A methionine on one of the target's helices stood out at this binding site, a flexible, hydrophobic side chain in a patch otherwise rich in arginine and histidine. The target was a Streptomyces protein containing a resolvase/invertase-type recombinase catalytic domain, and its partner was a helical minibinder of 91 residues. Every structure and every change in binding described here was computed, not measured.

Target sequence: MPTTPPLAFVYDRCATRSHAMLELRLAGCRAYAERQGWEVAGWWVDFGDAALGGERPELGALIGMLGRQVVVRRAFCLVHHWNRFAHDAEGRLTLQRRVAEAGGYSVTTFGESDGSDERAGYARVPTAQAGRQPLG

Starting binder: MSRVQRYLVENAEDLLEAIRRLGRMDENMGLYLKQAIKIAAKGEVSREIVEDLKAILDFARRSGDKKLTRVMKNLVDFVEEVYEEIAEAAA

Predicted structure:
């Protein structure tokens, strides 16, 4: 049997009344995961005040599920772009670190990865994961 | 006509070309810019819209398309200025 594909745990947040931009971001994440050959494990979205705060209950739930799955499968936390974690760099790095501590990697639909994998002293990830290549 | 709508009309040719250039690179990105412009034109200038446009600017910069990048930077600078005025008035 072929190996099981990596899992993509899609995260977003939305503090606005209109969800039109959210819908386009989630569609972009789905398309990216499909191009990478990743299975989408689900979508976690923090709405309203939860999107603006530090607690992020849906991201926390995502990280918990991802941490259970990395025992048997490669797992990515997929966001459309880095500001889906936080507006500022410090907040972004903090949340990326939480994902890394759970055993996963954070990636964007732009092909960027967080580069915080402490076990990444081995060979670079193959082209199929494209975490370092721009999309354009 | 609002200040945002005026900007969009005055820069329409450049913005339409930006949408087309983005769409040729990634169809989703072209739709993303188009939708953000539509929302801004309605007067819904929020911090999230500014951040959406900044993500597109980052994409443009990574693509190496200088004309697209300049159009996006001008748009982001303008919309962010409008957002800051709205946020200050609400304080």

In the starting model, the binder's helix 2 laid Y32, Q35, A36 and I39 against that methionine, target M21. Helix 3 presented E48, E51 and D52 to the region around target T16, R13, R25 and R84, while A55, F59 and R62 met target H81, F110 and E112, respectively.

## Mutant 1: E51M and D52Y

For binding to the target, E51M with D52Y was predicted to be very harmful. In the starting design, E51 formed salt bridges with target R13 and R84, and D52 paired with target R25. The mutant could not be placed reliably on the target, so its contacts were unknown. Removing negative charge opposite these arginines was a likely cause, although neither substitution could be blamed individually.

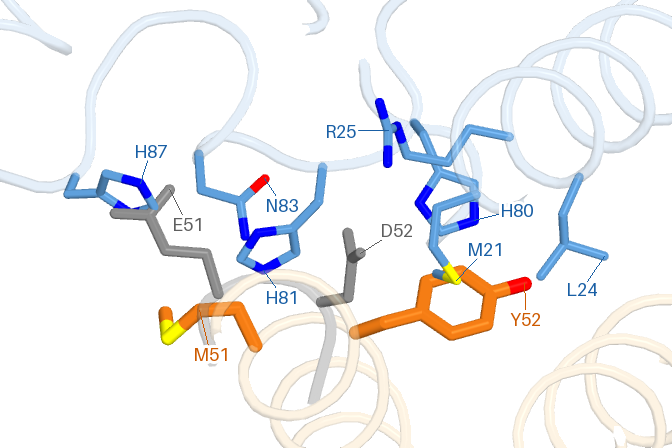
E51M and D52Y near target M21, R25, N83 and H87, with old side chains in gray, new ones in orange and target residues in blue. Throughout, dashed lines are the polar contacts of just the one model drawn; the description keeps to bonds found in a majority of the models.

## Mutant 2: F59M

For the F59M variant, predicted affinity declined relative to the starting design. Methionine still lay against target F110, and elsewhere binder M29 reached target H80 and binder Y32 gained a hydrogen bond to target R25. An aromatic ring may have suited F110 better in this version of the interface, but the contacts alone did not explain the loss.

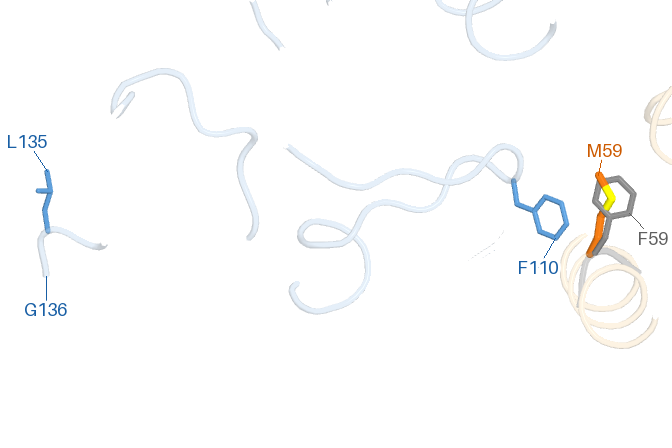
F59M beside target F110, L135 and G136.

## Mutant 3: E48D

Computationally, the binder carrying E48D bound less well than the starting design. Glutamate had touched target T16 and hydrogen-bonded to the backbone of target A15. Aspartate, one methylene shorter, paired with target R84 instead. The binder shifted, and its E51 lost a backbone hydrogen bond to target N83. Since the charge was unchanged, reach probably mattered here.

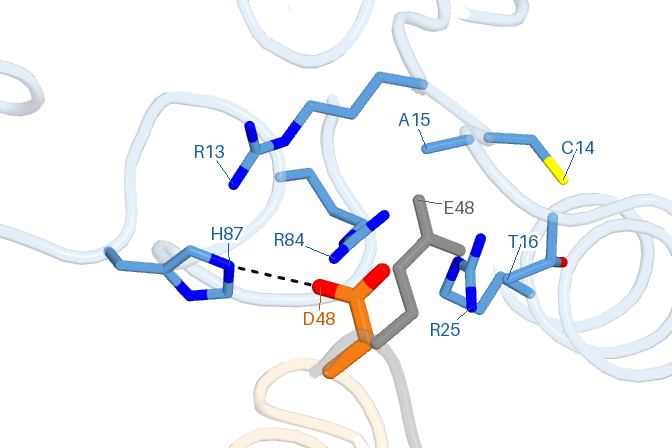
E48D with target A15, T16, R25 and R84.

## Mutant 4: D52G

The D52G variant was predicted to be a far worse binder than the starting design. Aspartate had rested against target M21 while pairing with target R25, whereas glycine only grazed target N83. Binder Y32 and E48 also lost their packing against target L24 and T16, respectively. The missing salt bridge was the simplest explanation, and glycine's flexibility may also have loosened helix 3.

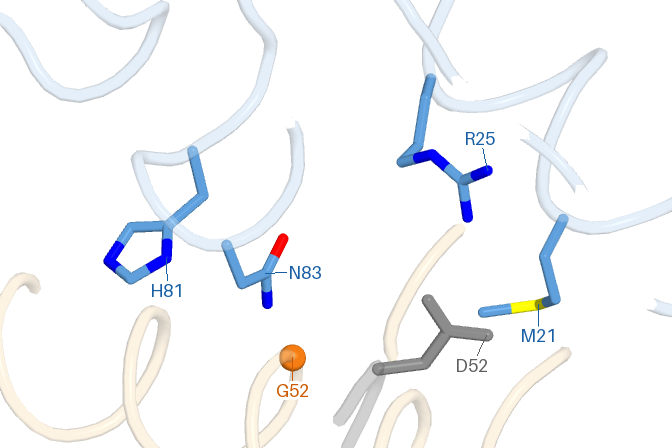
D52G with target M21, R25, H81 and N83.

## Mutant 5: M29F and I39S

Together, M29F and I39S in helix 2 were very harmful to predicted binding. F29 kept the contact with target F110 and added target H80, but the small, polar S39 no longer reached target M21. Binder N28 also lost its hydrogen bond to the backbone of target L24. Either uncovering M21 or crowding at position 29 could have been responsible.

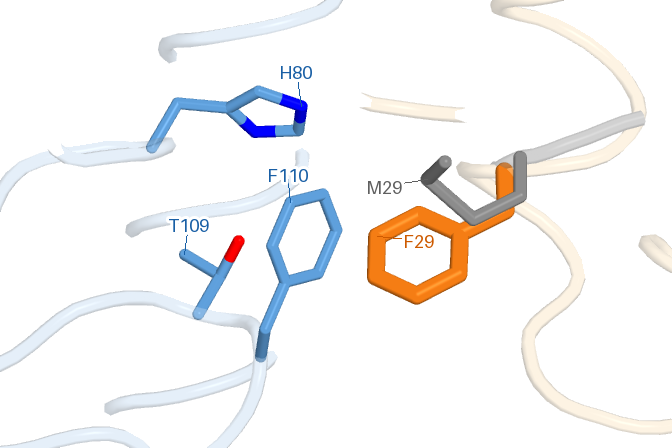
M29F beside target H80, T109 and F110.

## Mutant 6: A55T

With A55T, computed affinity improved greatly over the starting design. Alanine, in helix 3, had touched only target H81. Threonine kept that contact, reached target F110 and hydrogen-bonded to target N83, while binder D58 gained a hydrogen bond to H81. With both a methyl and a hydroxyl group, threonine seemed well matched to a spot bordered by rings and an amide. This mutant became the best design so far.

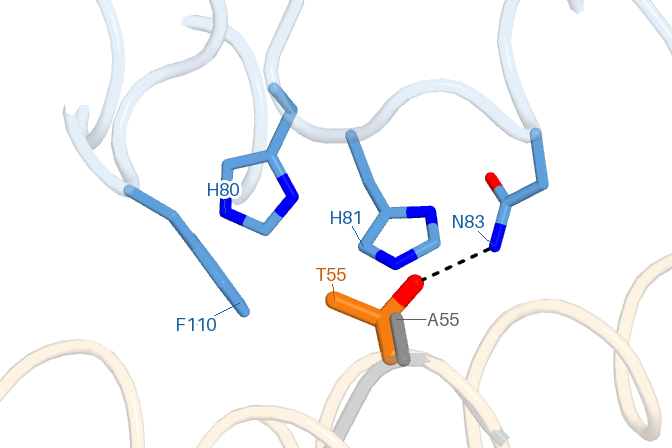
A55T among target H80, H81, N83 and F110.

## Mutant 7: D52S

In the model, the binder carrying D52S bound far less well than the best design so far. Serine hydrogen-bonded to target N83 but gave up target M21 and R25. The binder settled differently, with its Y32 leaving R25 and its D26 pairing with target R35. As with glycine, the result suggested that position 52 needed its charge, and that a neutral hydrogen bond was a poor replacement.

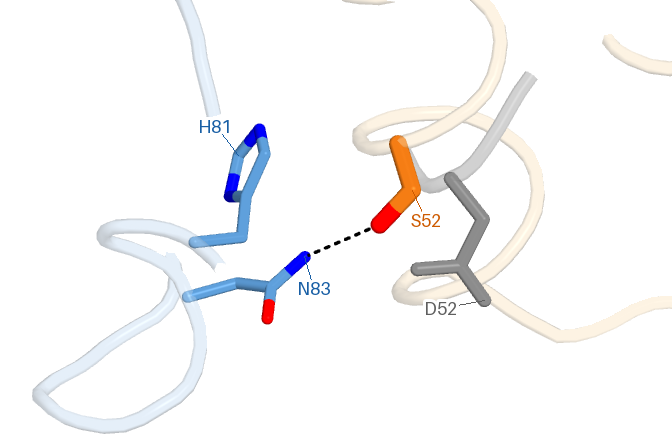
D52S near target H81 and N83, with the earlier binder superimposed on the new pose.

## Mutant 8: R62N

The R62N variant was predicted to be about as good a binder as the best design so far. Arginine had lain against target F110 and formed a salt bridge with target E112, whereas asparagine only brushed F110. That bridge apparently contributed little, as is common when water competes for charged groups. The substitution was not kept.

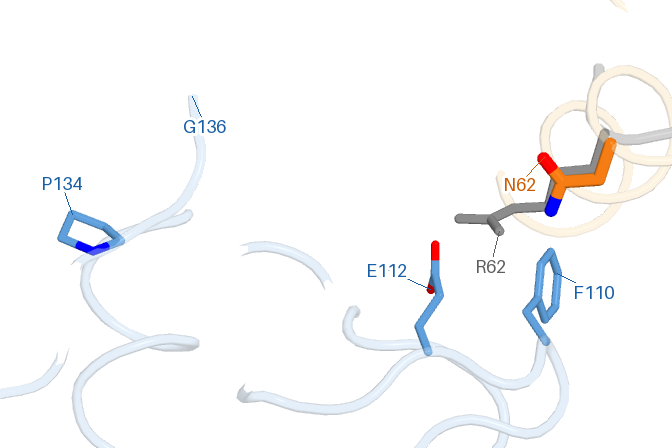
R62N near target F110, E112 and P134.

## Mutant 9: D58L

For predicted binding, D58L was inconsequential. Leucine could not reproduce aspartate's hydrogen bond to target H81, but it stayed in contact with both H81 and target F110. Either hydrophobic packing compensated or the bond was worth little, which hinted that the benefit of A55T did not depend on it. D58 was retained.

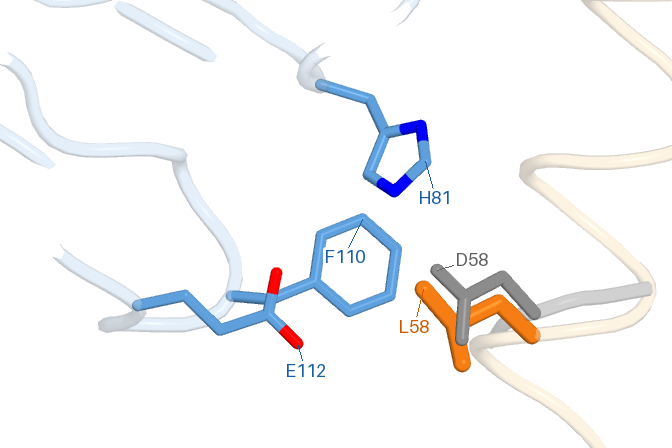
D58L beside target H81, F110 and E112.

## Mutant 10: Q35L and A36I

For the variant with Q35L and A36I, modelled affinity declined sharply. Q35 had covered target A20, M21 and L24, and A36 had sat against M21. No dependable arrangement of the complex emerged afterwards. A bulky, branched isoleucine may not have fitted where the helices met, but its effect could not be separated from that of the leucine.

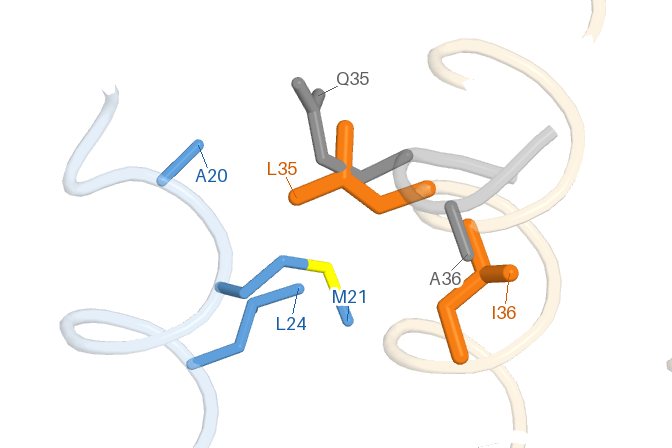
Q35L and A36I with target A20, M21 and L24.

## Mutant 11: L16K and K54E

Computationally, the binder carrying L16K and K54E bound favorably compared with the best design so far. Neither position 16, in helix 1, nor position 54, in helix 3, touched the target consistently before or after. However, binder E48 traded its packing against target A15 for a hydrogen bond to target T16 and a salt bridge with target R25. A more negative helix 3 might have suited the arginine-rich site, but any effect appeared indirect and neither substitution was tested alone. Both were carried forward with A55T.

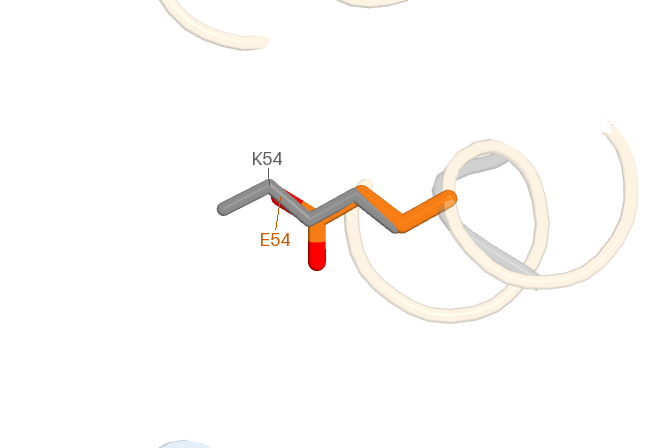
K54E on the binder, with no target residue close enough to be drawn.

## Mutant 12: F59D

The F59D variant was, by prediction, as good a binder as the new best design so far, and was not kept. Aspartate stayed against target F110, as phenylalanine had. Given the earlier cost of methionine, this argued against a fixed need for a ring. Perhaps position 59 mattered less once binder T55 also touched F110, though the contacts did not settle the question.

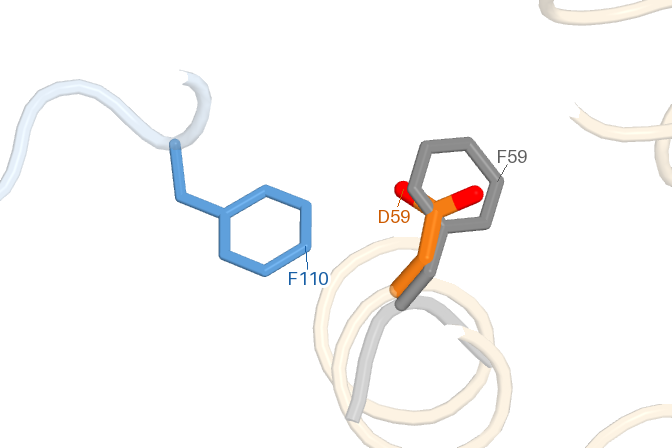
F59D beside target F110.

## Mutant 13: R47M

R47M made little difference to computed binding. Arginine and methionine both leaned on target H87 from helix 3, suggesting that this contact used the length of the side chain more than its charge. R47 stayed.

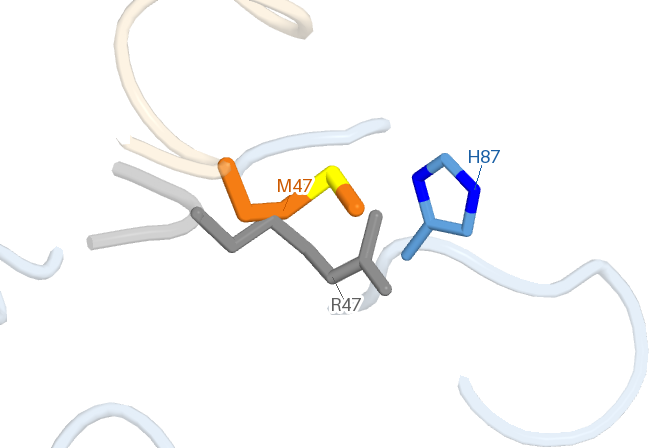
R47M beside target H87.

## Mutant 14: E48V

For the E48V variant, predicted affinity declined. By this stage E48 touched target C14, hydrogen-bonded to target T16 and formed salt bridges with target R25 and R84. Valine kept only packing against T16, and binder Y32 and A36 lost target H80 and M21, respectively. Taken with E48D, this suggested that the position needed both length and negative charge.

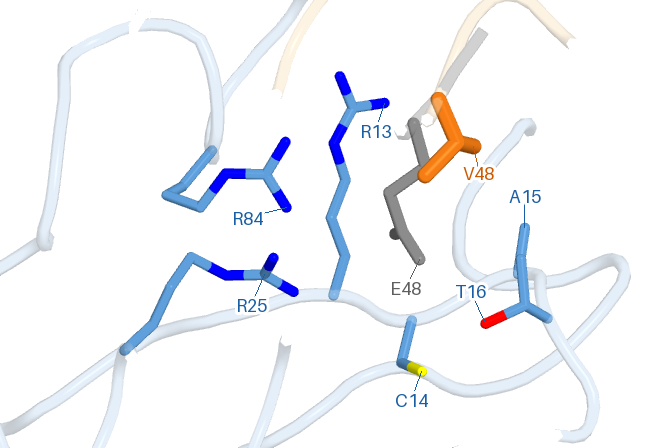
E48V with target C14, T16, R25 and R84.

## Mutant 15: D52Y and F59W

In the calculations, the binder carrying D52Y and F59W bound far less well than the best design so far. Y52 lay against target H80 and F110, abandoning target M21 and R25, while W59 remained on F110. The binder moved, and its E48 lost the hydrogen bond to target T16. The single substitutions at position 52 made loss of the aspartate the likelier cause, though tryptophan may have contributed.

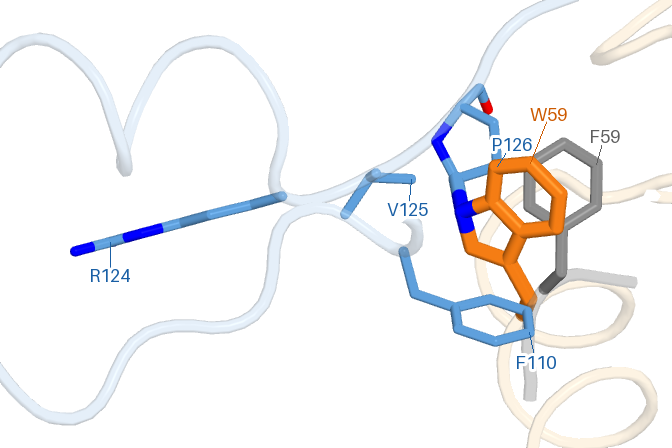
F59W near target F110, R124, V125 and P126, with the earlier binder superimposed on the new pose.

## Mutant 16: V76A

The V76A variant was expected to bind about as well as the best design so far. This helix 4 position made no lasting contact with the target as either residue. Binder E54 picked up contacts with target H81, N83 and R92, including a salt bridge to the last, yet these brought no evident benefit. V76 was retained.

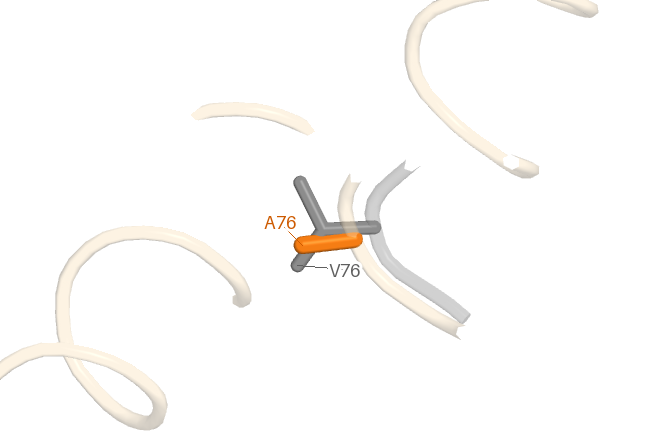
V76A on the binder, with no target residue near enough to be shown.

## Mutant 17: R62M

For binding to the target, R62M was predicted to be inconsequential. Methionine kept the contact with target F110 and reached target A130, but gave up the salt bridge to target E112. Like R62N, it suggested that this charge pair was dispensable, and it was not adopted.

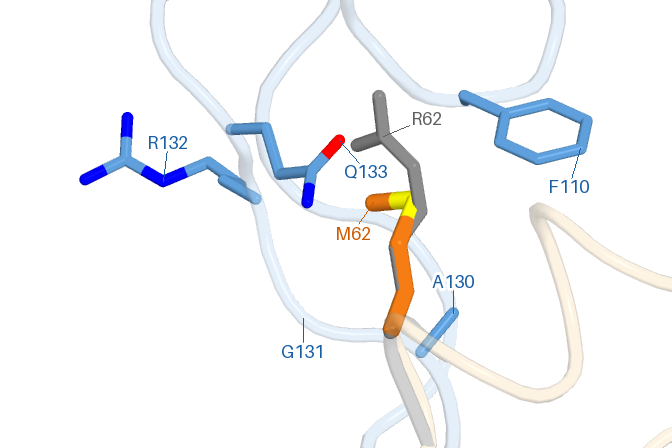
R62M near target F110 and A130, with the earlier binder superimposed on the new pose.

## The resulting design

The best design overall was mutant 11, which carried L16K, K54E and A55T. It was predicted to bind far better than the starting design, and its interface was modelled with confidence.

Final binder: MSRVQRYLVENAEDLKEAIRRLGRMDENMGLYLKQAIKIAAKGEVSREIVEDLETILDFARRSGDKKLTRVMKNLVDFVEEVYEEIAEAAA

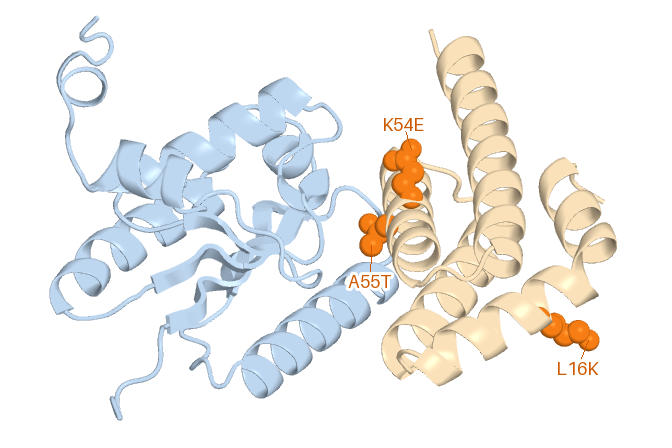
The whole complex, with the target in pale blue, the binder in pale orange and the side chains of L16K, K54E and A55T as orange spheres.

The predictions favored an acidic face on binder helix 3, set against target R13, R25 and R84. The evidence was strongest for D52, since every mutant that replaced it fared far worse. Position 48 preferred glutamate to either a shorter acid or valine. E51 also paired with the arginines, although it was never changed alone. Beside these acids, threonine at position 55 gave the largest gain, probably by combining packing against target H81 and F110 with a hydrogen bond to target N83.

On helix 2, the favored designs kept Y32, Q35, a small A36 and a hydrophobic I39 around target M21, though the substitutions there came only in pairs and Y32 was never varied. Binder positions 47, 58 and 62 tolerated loss of their charges, position 59 gave mixed results, and L16K with K54E helped as a pair. The predictions argued against neutralizing the central acids, shortening E48 or reshaping the surface that enclosed target M21.